User: The target is limonene-1,2-epoxide hydrolase from Alphaproteobacteria: MSHRATLEALFDDWWAGRLEAIADRFAADAVWHFSAATKPPAIGREAIMAFLTAYAAGAVATRLRLLRAAEDGDTLFIEAVEDFDTAAGRSVLVPYAGVLTFRDGLITDWRDYFDRALVDGQITGTAALPDYAQDLLEPPGR

The starting binder is a nanobody: DVQLQASGGGSVQAGGSLRLSCVASQNIDDFKFIGWYRQVPGSQRERVALIERGEPHYAGSVEGRFTISRDNAKNSIYLQMNNLKPEDSAVYYCRAYTYDDYWGQGTQVTVSS

Predicted structure:
């Protein structure tokens, strides 16, 4: 299974609420920078499971869309969009770039880069994805 | 391809009730989520109620007043809206998601004070 296909299967598990299945796709020593440079990483499956559980408690109607990907050996580079509704019903739109490293079909490192302040503003209702950034929700050339 | 047809909107006095219907072109259980969103002109669409993995989810502003339900035999979902307020006035949209995002035609709800 390609690294891209493994990630797409992870997105399906996320959708189904199969949180243990997601965590099992990580190596036991995996490091997930789920908010690179702005929050401490989740290190190991227990911490990854704790992050997934907290996310699931606060997010409704999550869509994880993979826009583009490129593989270089065991590294997968992605451009993606995450969107979800808060408990209050606000839509949160998160265009992001990511870098994943695999070993023996398991994720050992995952780094997600996005604007955390913009995400937090959308959650609280004090910001929105600007009009000039709307094209980040689709692949280039639209 | 998924088709969604929403109906049941109308005008009502504050405190009244309406029931919205959405008929899908396939079984409700085939969707990752399906439900209702609303939009006031100049604002983004907001979630009102939806069913995700068999569980209902409500916006805080409608909880206790609105009830989402389904009838799989009719490929339909419903939104029972009780104790309506002027703030509930909006165009209501049915939305369904699987691997693609599908939106129905809106139905107008107008609540007079």
């Amino acid at each position: 299974m390609s690294h891209r296909a493994t990630l797409e299967a992870l997105f399906d598990d996320w959708w189904a609420g199969r949180l243990e299945a997601i965590a099992d796709r990580f190596a036991a020593d995996a490091v997930w920078h789920f908010s690179a440079a702005t929050k401490p990483p989740a290190i190991g499956r227990e911490a990854i499971m704790a992050f997934l559980t907290a996310y699931a408690a606060g997010a409704v109607a999550t869509r994880l869309r993979l826009l583009r990907a490129a593989e270089d050996g065991d590294t997968l580079f992605i451009e993606a969009v995450e969107d979800f509704d808060t408990a209050a019903g606000r839509s949160v739109l998160v265009p992001y770039a990511g870098v994943l490293t695999f070993r023996d079909g398991l994720i050992t490192d995952w780094r997600d880069y996005f604007d955390r302040a913009l995400v937090d503003g959308q959650i609280t209702g004090t910001a929105a994805l600007p009009d000039y950034a709307q094209d980040l929700l689709e692949p280039p050339g639209r | 391809d998924v088709q969604l047809q929403a109906s049941g909107g109308g005008s009502v006095q504050a405190g009244g009730s309406l029931r919205l219907s959405c008929v899908a072109s396939q079984n409700i259980d085939d969707f990752k989520f399906i439900g209702w969103y609303r939009q006031v002109p100049g604002s983004q669409r907001e979630r009102v109620a939806l069913i995700e993995r068999g569980e209902p989810h409500y916006a805080g502003s409608v909880e206790g007043r609105f009830t989402i339900s389904r009838d799989n035999a009719k490929n339909s979902i419903y939104l029972q809206m009780n104790n309506l307020k002027p703030e509930d006035s909006a165009v209501y949209y049915c939305r369904a998601y699987t691997y693609d995002d599908y939106w129905g035609q809106g139905t107008q709800v107008t609540v007079s004070s």

Where do they meet?

Reply: The site spans a target helix bearing Asp12, Trp15 and Ala16, a loop from Val60 to Thr62, strand residues Arg63, Asp83 and Asp85, and a turn around Ala88. Numbering is sequential along each chain, with no antibody scheme. All structures and outcomes here are computed, with no experiment behind them. Each step is compared with the reference, the best design so far.

User: How would you describe the impact of H57Y on binding?

Reply: Negative, most likely. The binder's His57, in CDR2, rests against the target's Val60. With tyrosine there, no reliable complex is predicted, perhaps because the larger ring fits poorly.

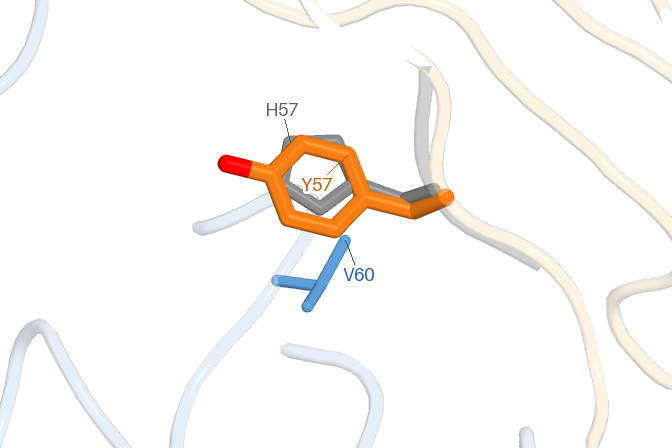
H57Y beside the target's Val60, with the old side chain gray, the new one orange and target residues blue. Dashes in these pictures mark polar contacts in a single prediction; the text counts only contacts that most of the models share.

User: What is the expected affinity change for the K32T variant?

Reply: A large predicted decrease. Lys32, in the binder's CDR1, forms a salt bridge with the target's Asp12 and lies against Trp15. Threonine has neither the charge nor the reach, which may be why the variant finds no dependable pose.

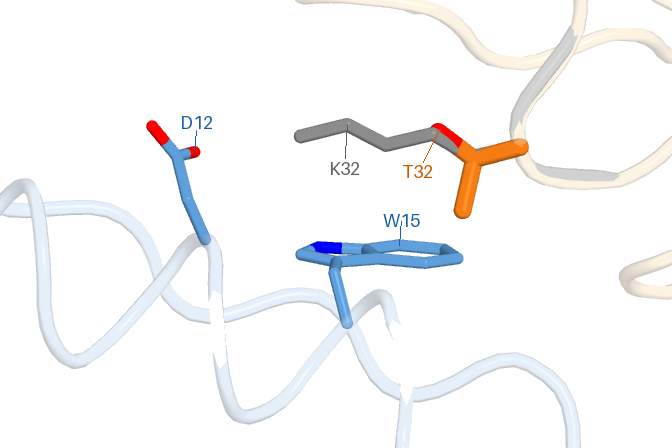
K32T overlaid on the reference pose, near the target's Asp12 and Trp15.

User: Explain how F33K/R53T/Y99N changes binding.

Reply: It is predicted to erode binding severely. The binder's Phe33 (CDR1) contacts the target's Trp15, Ala61 and Arg63, its Arg53 (CDR2) hydrogen-bonds to the Trp15 backbone and touches Ala16, and its Tyr99 (CDR3) leans on Asp12. Two rings and a long side chain go at once and the placement becomes uncertain, so no single substitution can be blamed.

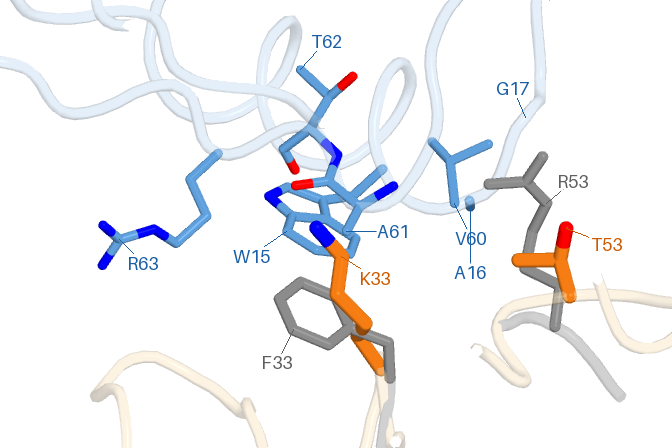
F33K and R53T overlaid on the reference pose, near the target's Trp15, Ala16, Ala61 and Arg63.

User: How would you describe the impact of A59V/Y97N/D101N?

Reply: Strongly negative, most likely. The binder's Ala59 only grazes the target's Ala88, but in CDR3, Tyr97 lies against Trp15 and Arg63, and Asp101 pairs with Arg63. No convincing complex emerges. Losing both the ring and the charge is a plausible cause, though the three effects cannot be separated.

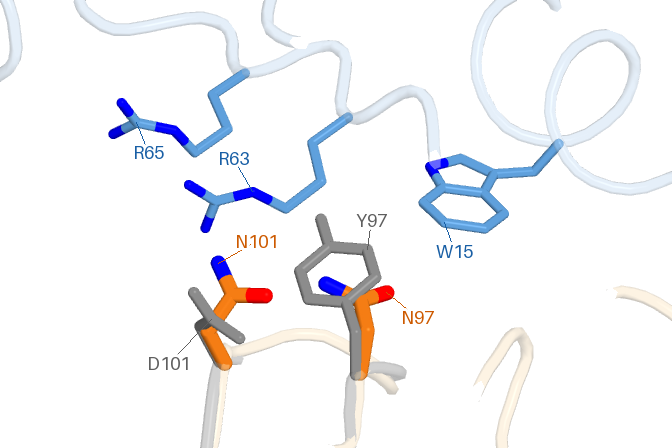
Y97N and D101N overlaid on the reference pose, near the target's Trp15, Arg63 and Arg65.

User: What affinity change is expected for Y97H alone?

Reply: A steep predicted decrease, again without a trustworthy pose. Histidine probably covers the target's Trp15 and Arg63 less well than tyrosine and offers no compensating attraction.

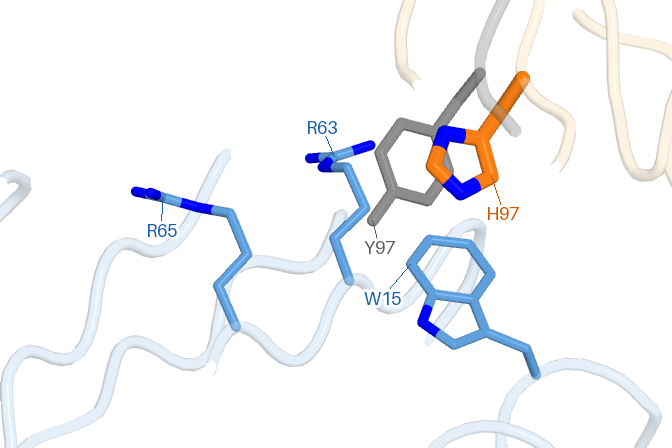
Y97H beside the target's Trp15, Arg63 and Arg65.

User: How does Y99R change binding?

Reply: It boosts predicted binding. Where the binder's Tyr99 simply rests on the target's Asp12, arginine forms a salt bridge, a natural match for that carboxylate. The binder's Lys32 gives up its own bridge to Asp12 and hydrogen-bonds to the Thr62 backbone, while the backbone of its Thr98 gains a bond to Trp15. This variant becomes the reference.

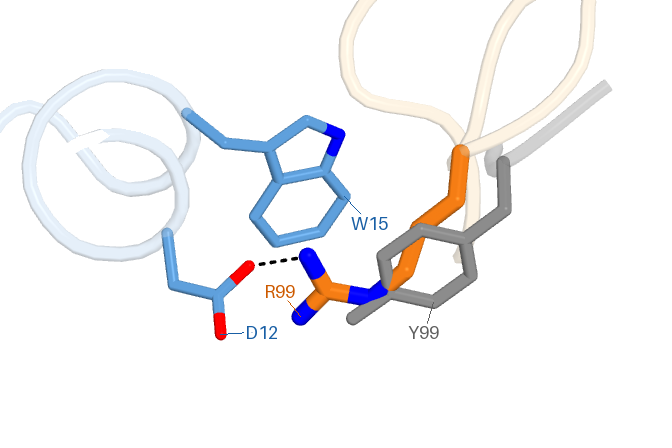
Y99R beside the target's Asp12 and Trp15.

User: How would you describe the impact of Y97D?

Reply: Positive, most likely. Aspartate trades the ring's packing for a hydrogen bond to the target's Trp15 and a salt bridge with Arg63, suggesting that complementary charge suits this spot better than bulk. The binder's Lys32 and Arg53 gain bonds to the backbones of Trp15 and Ala16 respectively, and its Arg99 settles against Trp15. The Thr98 bond disappears, as does a bridge from framework Arg47 to the target's Asp85. The reference now carries Y97D/Y99R.

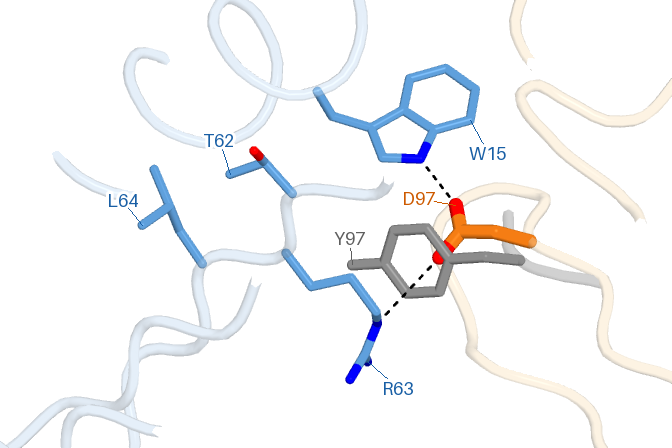
Y97D beside the target's Trp15, Thr62, Arg63 and Leu64.

User: What is the expected affinity change for F33W?

Reply: A large predicted decrease. In this reference the binder's Phe33 sits against the target's Ala61. Tryptophan yields no reliable pose, possibly because its double ring is too big for the space.

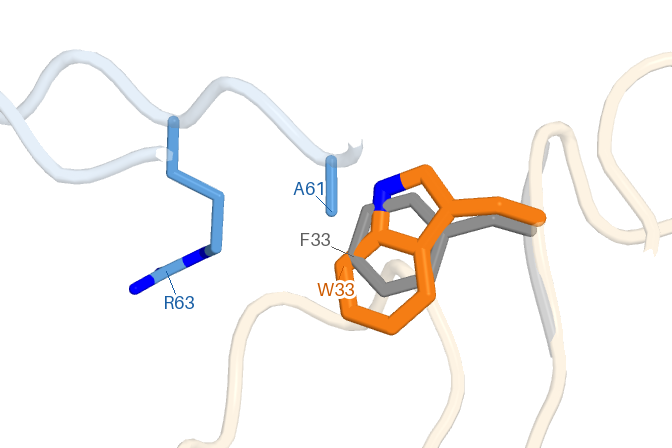
F33W overlaid on the reference pose, near the target's Ala61 and Arg63.

User: And how does F33R change binding?

Reply: It is expected to erode binding badly, with the placement again uncertain. A flexible, charged chain is a poor partner for the methyl group of the target's Ala61. The position seems to need both phenylalanine's size and its nonpolar character.

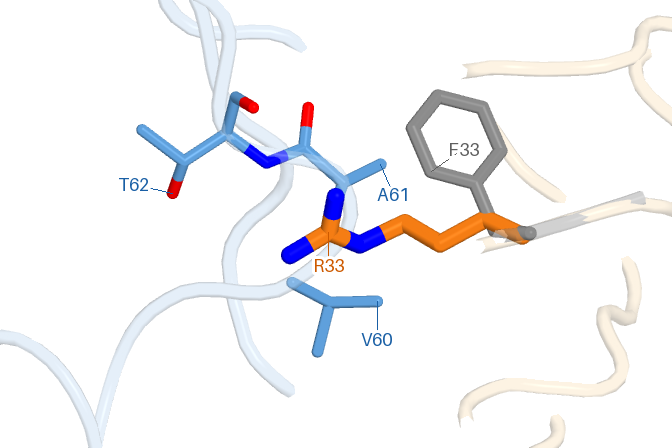
F33R overlaid on the reference pose, near the target's Val60, Ala61 and Thr62.

User: How would you describe the impact of H57N/T98R/R99Y?

Reply: Very negative, most likely. The binder's Asn57 only brushes the target's Val60, and Arg98 makes as little contact with Trp15 as threonine does. Tyr99 loses the Asp12 salt bridge and merely skims Trp15 and Arg63. The binder's Asp97 gains packing on Arg63, but its Asp101 nears the like-charged Asp83. The lost bridge probably contributes, though it is not isolated here.

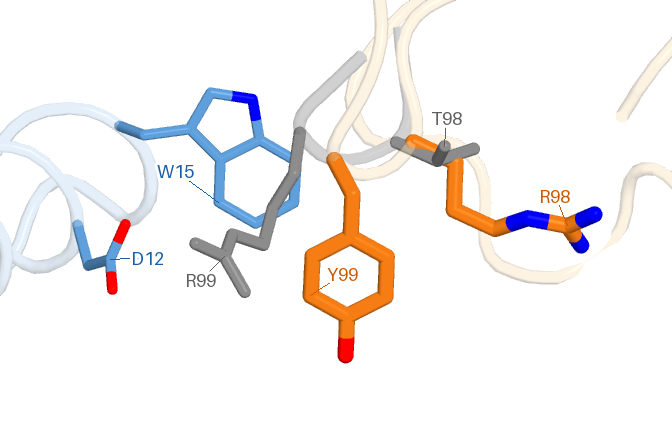
R99Y and T98R beside the target's Asp12 and Trp15.

User: What affinity change is expected for D101Y?

Reply: A sharp predicted decrease. The binder's Asp101 both touches the target's Arg63 and forms a salt bridge with it. Tyrosine cannot supply that charge, which may explain why no credible complex appears.

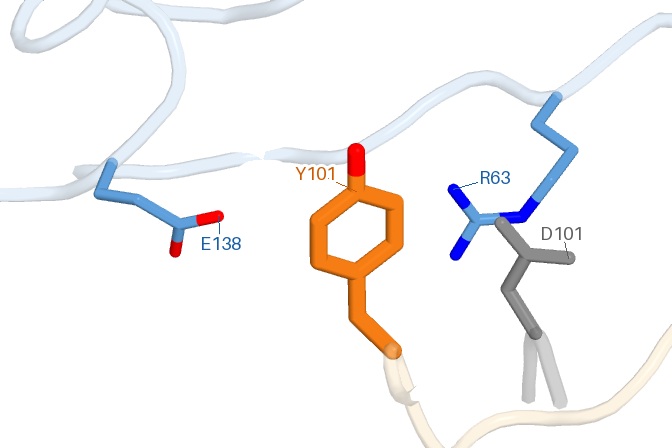
D101Y overlaid on the reference pose, near the target's Arg63 and Glu138.

User: How does R95G/D97K/T98I change binding?

Reply: It greatly weakens predicted binding and leaves the pose unresolved. The binder's Arg95, although close to the target's Arg63, bridges to Asp83, which glycine cannot do. Lys97 puts a positive charge where aspartate pairs with Arg63, and Ile98 replaces a residue that hardly meets Trp15. Either charge change could matter.

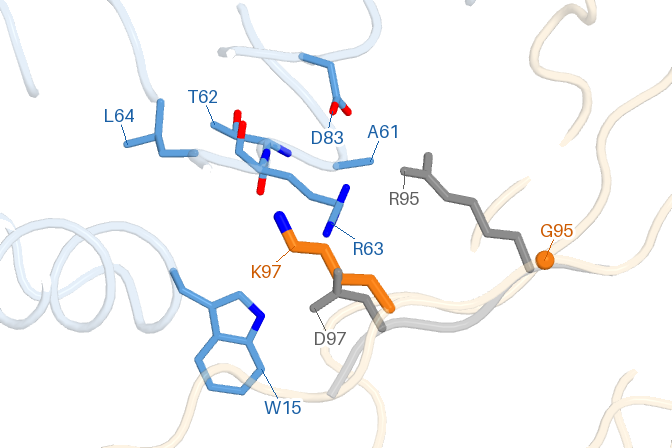
D97K and R95G overlaid on the reference pose, near the target's Trp15, Arg63 and Asp83.

User: How would you describe the impact of D97R on its own?

Reply: Strongly negative, most likely. Arginine reaches the target's Asp83 for a new salt bridge, but it loses the Trp15 hydrogen bond and presses against Arg63, turning an attraction into a like-charge contact. The binder's Arg99 also stops packing on Trp15, and its Asp101 on Arg63. The new bridge apparently cannot repay those losses.

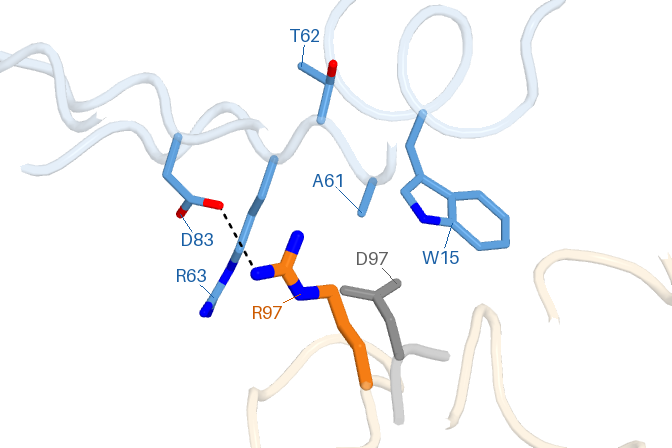
D97R beside the target's Trp15, Arg63 and Asp83.

User: What is the expected affinity change for T98P/R99S/D101T?

Reply: A large predicted decrease, with no dependable placement. The binder loses the charges that pair position 99 with the target's Asp12 and position 101 with Arg63. Proline at 98, which has little direct contact to lose, may also distort CDR3. Their individual shares are unknown.

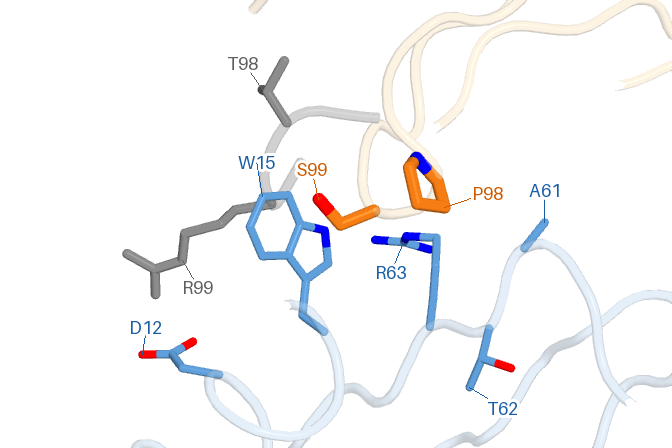
R99S and T98P overlaid on the reference pose, near the target's Asp12, Trp15 and Arg63.

User: How does D101P change binding?

Reply: It is predicted to erode binding heavily. Proline still touches the target's Arg63 but cannot form the salt bridge. The binder's neighboring Asp100 picks one up instead, yet its Asp97 and Arg99 lose their hydrogen bond and packing with Trp15. This suggests that Asp101 also helps hold the loop in position.

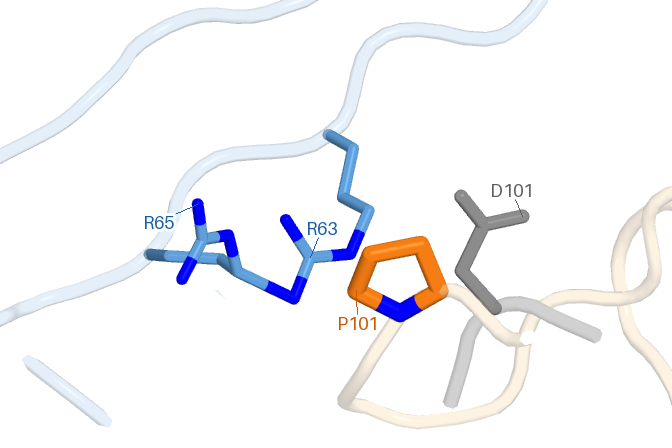
D101P beside the target's Arg63 and Arg65.

User: How would you describe the impact of R53Y/A59G/R99K?

Reply: Positive, most likely. The binder's Tyr53 keeps the hydrogen bond to the target's Ala16 backbone but drops the one to Trp15. Gly59 lightly touches Gly89 as well as Ala88. Lys99 preserves the Asp12 bridge and Trp15 packing and adds a backbone hydrogen bond to Arg63. In the binder's framework, Arg45 gains a bridge to Asp83 and Arg47 regains its bridge to Asp85. No single substitution can take the credit, and all three enter the reference.

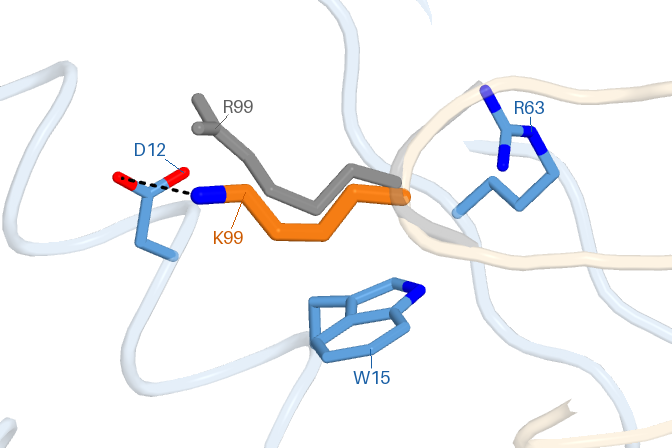
R99K beside the target's Asp12, Trp15 and Arg63.

User: Which design is best overall?

Reply: The one carrying R53Y/A59G/Y97D/Y99K, which is predicted to bind far better than the start, with a confidently modelled interface: DVQLQASGGGSVQAGGSLRLSCVASQNIDDFKFIGWYRQVPGSQRERVALIEYGEPHYGGSVEGRFTISRDNAKNSIYLQMNNLKPEDSAVYYCRADTKDDYWGQGTQVTVSS

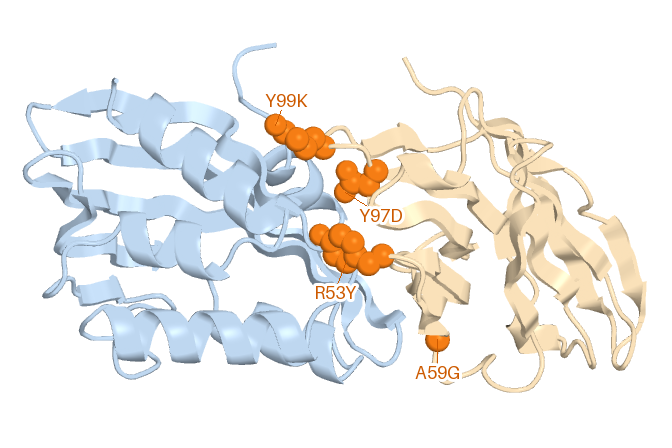
The final complex, with the target pale blue, the binder pale orange and side chains that differ from the start as orange spheres.

User: What does this target want from a binder?

Reply: The predictions favor matched charges around the target's Trp15 and Arg63. In CDR3, that means lysine or arginine at 99 for Asp12, and aspartates at 97 and 101 for Arg63, with Asp97 also hydrogen-bonding to Trp15. They also favor keeping the binder's Lys32 against Trp15, Phe33 on Ala61 and His57 on Val60.

Other binder residues broaden the modelled interface, though none is varied alone. Glu52 and Tyr53 bond to the target's backbone, Arg45 and Arg95 pair with Asp83, Tyr37 and Arg47 hold Asp85, and Gln44 reaches Ser91, Gln122 and Leu129.

The predictions argue against a positive charge at 97, losing the charge at 99 or 101, shortening Lys32 to threonine, and placing larger or positive side chains at 33. Above all, they favor changes that keep the contacts around Trp15 intact, since a new salt bridge does not make up for disturbing them.